# Reshaping a minibinder against a glycerophosphodiester phosphodiesterase

A tryptophan on a loop, with two arginines nearby, marks our site on this glycerophosphodiester phosphodiesterase from Bacteroidota. Facing it is a helical minibinder of 85 residues.

The target: MKNIGLLALLLGSHLLIAQPNFNREGHRGARGLMPENTVRAMKKAMDLGVQTLELDVVISKDKQVVVSHDNYMSSDISLKPDGSPVTAEEQKKINLYQLTYADIKKYDVGSKPHPQFAQQQKFPAYKPLLSELIDSVNTYAKAKGLPLPMFNIEIKSNPATDGEYHPEPTEFVNLVMAVLQKQKLGKRLIIQSFDVRPLQLIHKQQPDISLSYLTANAKTLDENLAALGFKPNTYSPYYKTVTAETVKACHDQGMLIIPWTVNTKAEIDSLRQLGVDGIISDYPNLF

The starting binder: QENLEEFLEDLEKLMEMIKNNKDFERILDFFYDIYEKYAKRLGLDEEEKEEFLEMLFKLFEKMMKYAEKHNGLFGFAYAFSNDDQ

Predicted complex (target, then binder):
């Protein structure tokens, strides 16, 4: 029957158009458009229709959970309290784990021109507390009639810097989870890390929390899963390591695959066609 | 020949990006640009591409570990580490 082949093509196209639950994640909110890891960047991502706000957390000297990609004041984004720029030579010496939040908040991380994101809007901004950021975006979603966002929160620990730039994993996890417990995010919470240790701790302590394992290495999926010691809900590799075989292997094992950081329309479209379950992008306007 | 000289220049550029604390994702992008460029120029088959990529990752890991020791690029070397480390 010649028309059976045409019907199968039309049904296949309809199924692709109707695919639900592709997770559009705004990287540090919308780093290509707004200063990273700010409340305004998160609101911008929400206005552009993302489901998930991706962000990073570190710990201050006074044990506050601060939204920041780096454990130090990056020279790419940071002005000192006197308005002078943080330089590349001094940035690693401005260790957030050695500063109180009151002092961290004095740095402007939004006014400095970003060397890689020329189109990024500029405005004075500080690194928010995790609690402040979640409260602000939940309030914004309700006020705008938008869905409450999901949060994908990266714990920035590293065995080489335990105790120096962050607490050891048990304390780090406990501090982060104490904040999140008050927020009552439920199914809207994902925890991600490159460090297997916080993921292993959360998997044991609170197995209902969705976990994502970040990787950027040349190892196979099975080698990476062996290092983690369990199957996470999501595998999140660097996008250039993703193949059709990678996607199939994740799905065969009951895992989602969400690569990072995909910043062109062509690459986003290509990865969607491979069947990834979501994408983390600095440009949520390209989804 | 010109390929080897250009390859070494590209590796030097990669090392400069690492030393200057460029964004980790931009460093990864440039690393893969090097791989793709020379895999194509050398006409590598699929097995040769895998071997070449593995060799480049090992070199890249050493570059990142050196920079982490002297420049504090947190998480880079760990992300590339083997689980048997």

All the structures and binding effects we will see are computed, and however plausible, none is measured. Each step edits the binder and is compared with the working design, the best so far.

## N21Q, F24Y, E36D and Y78R

We begin with binder Phe24, against target Ala216 and Trp260, and Tyr78, which packs on target Pro159 and Asp195 and hydrogen-bonds to Asp195 and the Val196 backbone. Asn21 and Glu36 only graze the target.

The variant ranks worse. With no reliable pose, we cannot single out a cause.

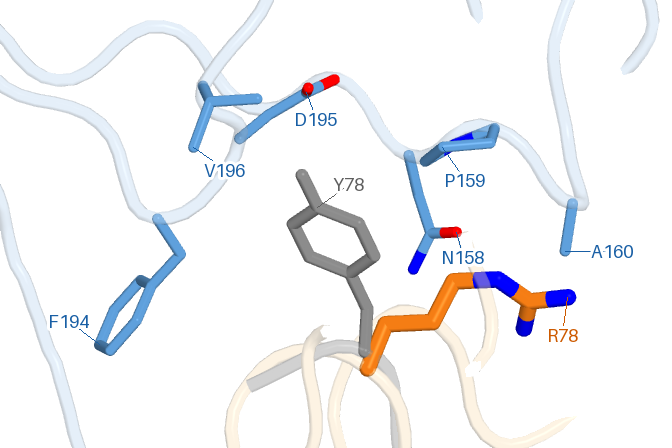
Y78R near target Pro159, Asp195 and Val196, with the old side chain gray, the new one orange and target residues blue. The close-ups each come from a single predicted structure, whose polar contacts are dashed; the text follows the consensus of the predictions, so the two can differ.

## F24A, E25L, F57E and Y78E

Besides Phe24 and Tyr78, this step changes binder Phe57, resting on target Asn217 and Ala218, and Glu25. That glutamate forms a salt bridge with target Arg31, hydrogen-bonds to His27 and Thr261, and packs on Trp260.

It comes out far behind in the prediction, with no dependable placement. Removing three rings and a salt bridge probably costs too much.

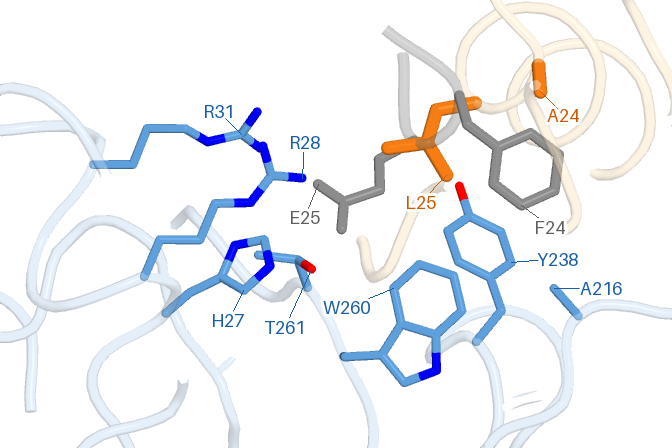
E25L and F24A beside target Arg31, Ala216 and Trp260.

## E25D

Now binder Glu25, the partner of target Arg31, loses one carbon and keeps its charge.

The result is expected to be a stronger binder and becomes the working design. Asp25 retains the Arg31, Trp260 and Thr261 contacts, gives up the His27 bond and adds packing on Thr261. Binder Lys22 also pairs with target Asp76. The shorter acid may let the helix seat better.

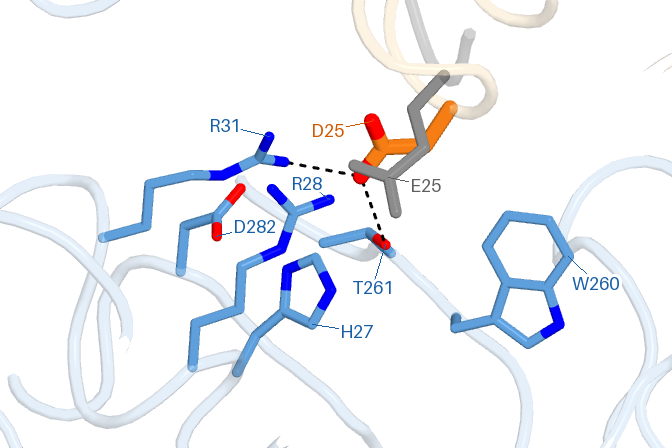
E25D among target His27, Arg31, Trp260 and Thr261.

## D25A, R26E, E36N and G72A

Binder Asp25 pairs with target Arg31, and Glu36 now with Lys240. Binder Arg26 leans on target Gln116, while Gly72 brushes Lys92.

The calculation strongly disfavors this set and finds no trustworthy pose. Losing two salt bridges is a plausible reason.

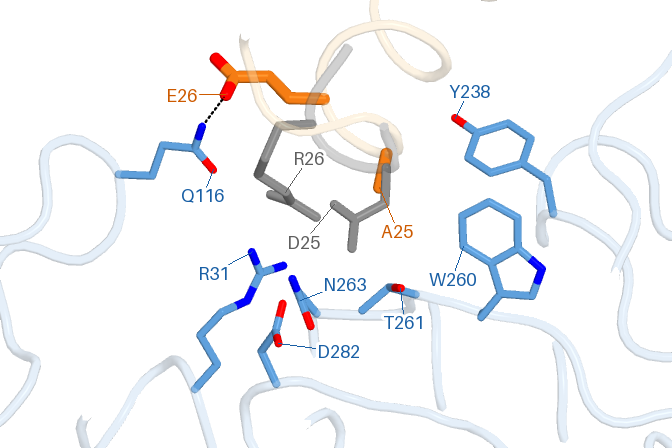
D25A and R26E near target Arg31, Gln116 and Trp260.

## D33E

Binder Asp33, now in only faint contact with target Lys240, grows by one carbon.

The ranking is essentially unchanged, so we keep aspartate. Glu33 finds no lasting partner, suggesting that this position contributes little.

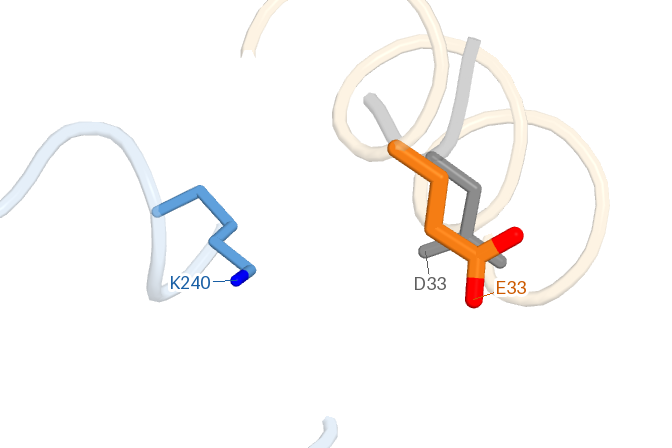
D33E near target Lys240.

## Y32Q, L73R and G75Q

Binder Tyr32 lies against target Tyr238 and Lys240. In a binder loop, Leu73 has no regular partner and Gly75 skims target Asn158.

This combination ranks far worse, and its placement is uncertain. The lost ring could be responsible, as could a disturbed loop.

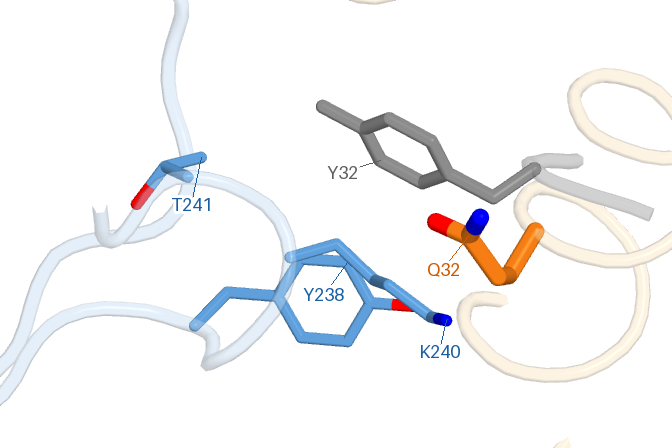
Y32Q beside target Tyr238, Lys240 and Thr241.

## F24L, Y32F and E54K

Binder Phe24 currently packs on target Ala216, and Tyr32 on Tyr238 and Lys240. Glu54 makes no steady contact.

The trio comes out ahead in the prediction, and we carry it forward. Leu24 meets target Phe194 and Trp260, Phe32 keeps the tyrosine's partners, and Lys54 stays free. Leucine may fit those aromatic rings better, though the credit belongs to the group.

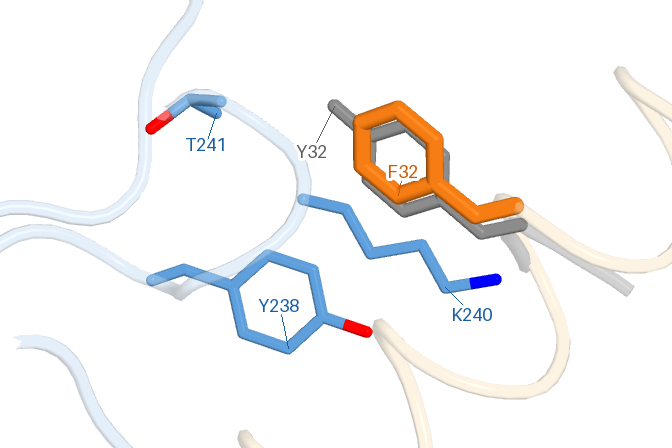
Y32F against target Tyr238 and Lys240.

## S81L

Binder Ser81, on the fourth helix, has a backbone hydrogen bond with target Lys219.

The calculation has no real preference, and serine stays. Leu81 holds no contact, so that bond seems dispensable.

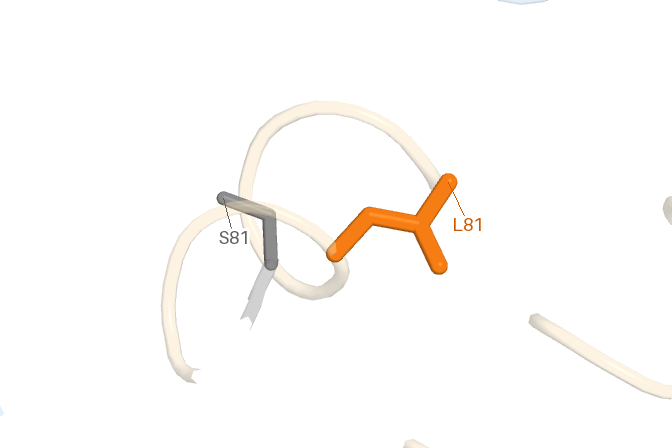
S81L, with no target residue close enough to draw.

## N20H, D25Q, L28I and D29K

Binder Asp25 pairs with target Arg31, Leu28 packs on Tyr238 and Trp260, and Asp29 hydrogen-bonds to Tyr238. Asn20 just reaches target Gln91.

We get what is expected to be a much weaker binder, without a convincing pose. Neutralizing one acid and reversing another probably undermines the polar contacts.

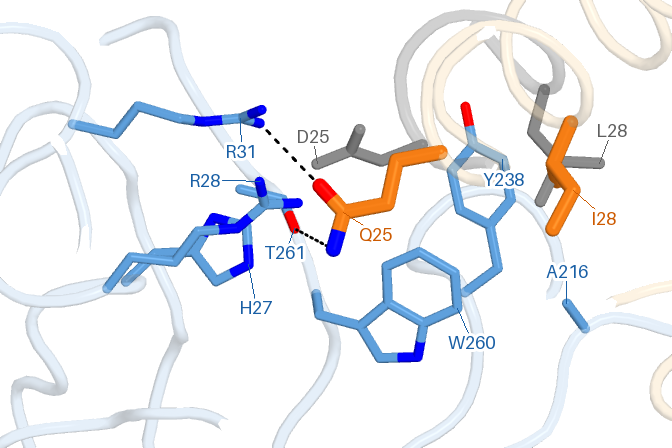
D25Q and L28I near target Arg31, Tyr238 and Trp260.

## F32D, F57Y, E68D and N71D

Binder Phe32 rests on target Tyr238 and Lys240, and Phe57 on Asn217 and Ala218. Glu68 grazes target Asn158 and Ala160, while Asn71 bonds to Lys92 through backbone.

These edits rank worse. Asp32 gains a salt bridge to Lys240 but loses Tyr238, and Tyr57 keeps only Ala218. Asp68 loses contact; Asp71 keeps its bond. The new charge pair apparently cannot repay the lost packing.

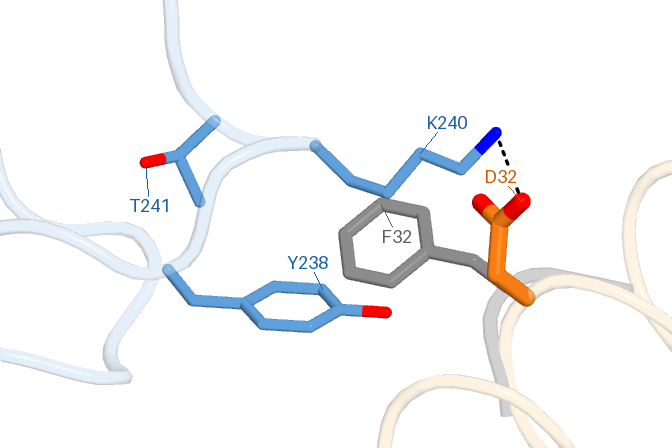
F32D beside target Tyr238 and Lys240.

## L24F, L28E, F32L and D83E

Binder Leu24, Leu28 and Phe32 form a hydrophobic stripe across target Phe194, Trp260 and Tyr238. Asp83 has no stable partner.

The variant is heavily disfavored by the calculation, and no pose is credible. Phenylalanine has served at 24 before, so the charge at 28, facing aromatic rings, is a likelier suspect.

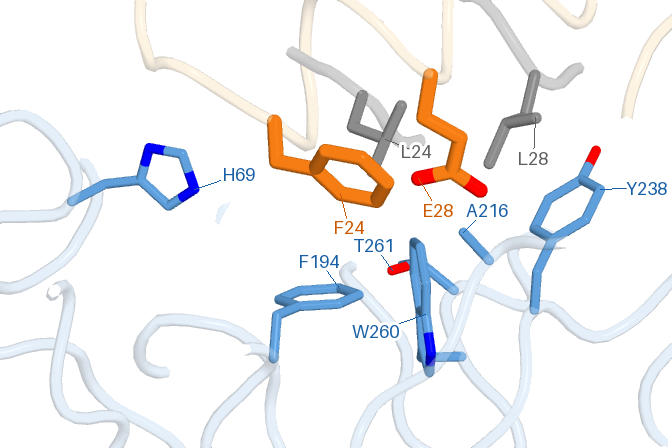
L24F and L28E near target Phe194, Tyr238 and Trp260.

## L28A, A67E and Y78E

Binder Leu28 spans target Tyr238 and Trp260, while Tyr78 covers Pro159, Phe194 and Asp195. Ala67 makes no lasting contact.

This design comes out well behind in the prediction. Ala28 reaches only Tyr238, Glu78 merely brushes Asn158 and Pro159, and Glu67 finds nothing. Thinning two packed patches likely explains the drop.

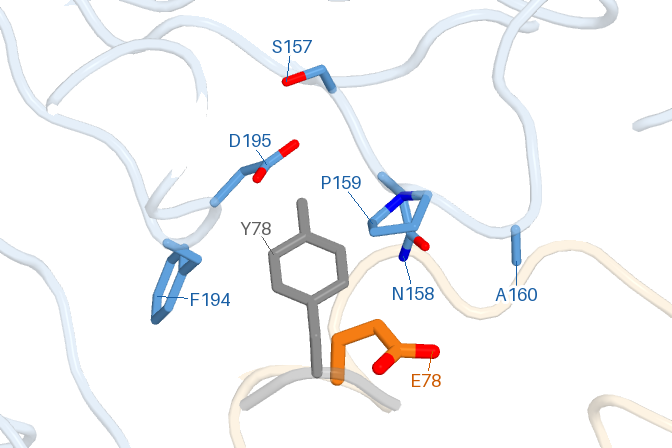
Y78E near target Pro159, Phe194 and Asp195.

## N21G, R26E, Y38H and N71P

Binder Arg26 packs on target Gln116, close to the similarly charged Arg31. Asn21 touches the target lightly, Tyr38 has no steady partner, and Asn71 has its backbone bond with Lys92.

The set ranks better and gives us a new working design, in a shifted pose. Glu26 keeps Gln116, Gly21 still touches lightly, and His38 and Pro71 have no partners. Relieving repulsion from Arg31 may help, but Glu26 now neighbors target Asp76 and earlier belonged to a disfavored set, so the contacts leave the gain unexplained.

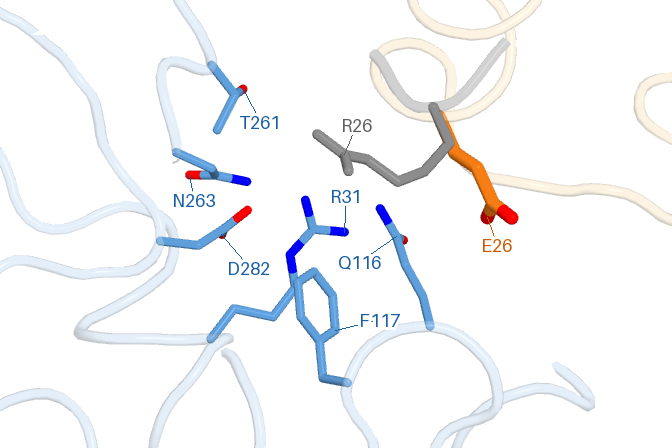
R26E near target Arg31 and Gln116.

## L28A

Here we trim binder Leu28 alone, where it packs on target Tyr238 and Trp260.

The alanine version is expected to be a weaker binder. It keeps Tyr238 but loses Trp260, and the pose moves, bringing binder Phe32 onto target Thr241. Leucine's bulk seems needed to span both rings.

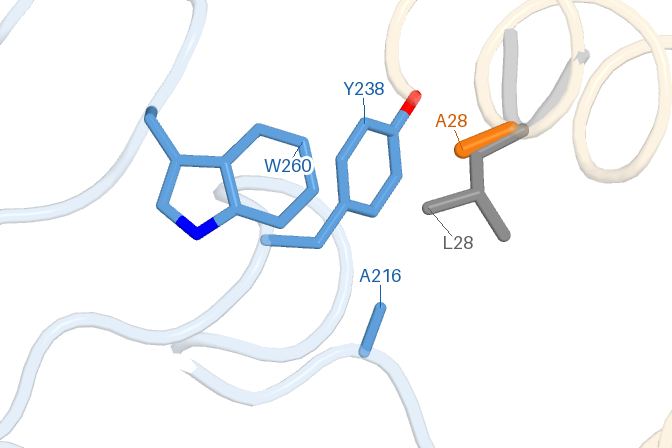
L28A near target Ala216, Tyr238 and Trp260.

## I18L, D23E and E26D

Binder Asp23 forms salt bridges with target Arg28 and Arg31, and Glu26 leans on Gln116. Ile18 has no regular target contact.

Conservative as they are, these edits rank far worse. The acids keep those partners and Leu18 stays free, but the pose shifts: binder Asp25 loses its packing on Thr261, and binder Glu36 its bridge to Lys240. Side-chain length may set how the helix sits.

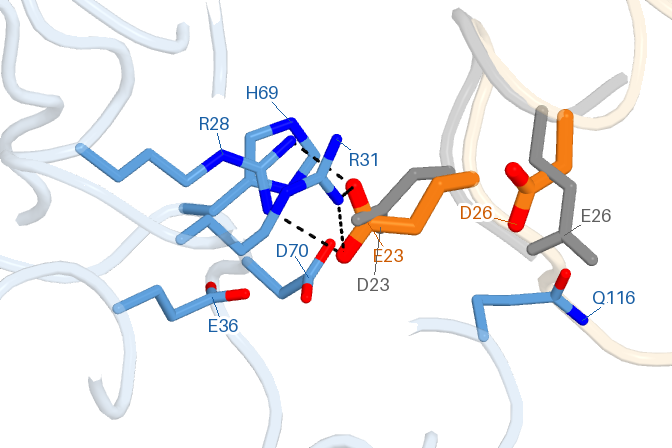
D23E and E26D near target Arg28, Arg31 and Gln116.

## F57L

Binder Phe57, on the third helix, packs against target Asn217 and Ala218.

Leucine is disfavored by the calculation. It holds neither contact, and as the pose shifts, binder Leu28 loses target Trp260. The ring probably props up the neighboring interface.

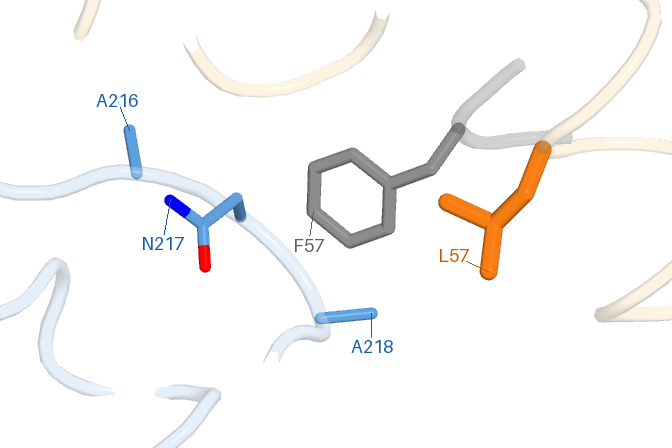
F57L beside target Ala216, Asn217 and Ala218.

## What this target wants

The best design carries N21G, F24L, E25D, R26E, Y32F, Y38H, E54K and N71P. It ranks far better than the start, with a confidently predicted interface.

Its sequence: QENLEEFLEDLEKLMEMIKNGKDLDEILDFFFDIYEKHAKRLGLDEEEKEEFLKMLFKLFEKMMKYAEKHPGLFGFAYAFSNDDQ

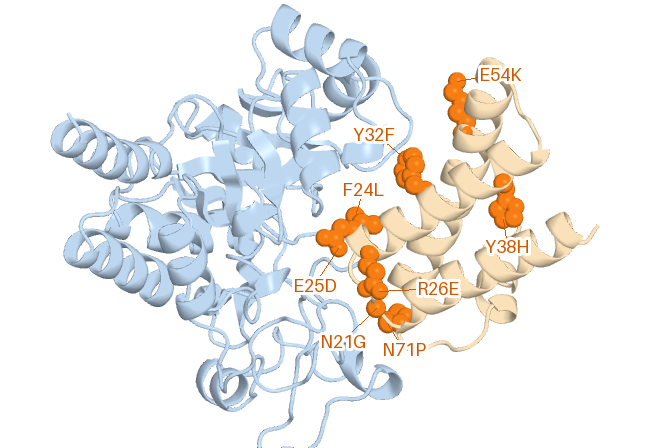
The final complex, with the target pale blue, the binder pale orange and changed side chains as orange spheres.

The predictions favor an interface carried by the binder's second helix and the loop before it. Short acids at binder positions 23 and 25 face the target's arginines, with aspartate preferred over glutamate in a direct comparison at 25. Leu24, Leu28 and Phe32 cover target Phe194, Trp260 and Tyr238, supported by Phe57 on Asn217 and Ala218. Binder Asp29 bonds to target Tyr238, while Lys22 and Glu36 pair with target Asp76 and Lys240.

The calculations argue most directly against shrinking Leu28 or swapping Phe57 for leucine. On evidence from combined edits, they also discourage removing the acid at 25, lengthening the one at 23, or putting charged or polar side chains in place of Leu28, Phe32 or Tyr78.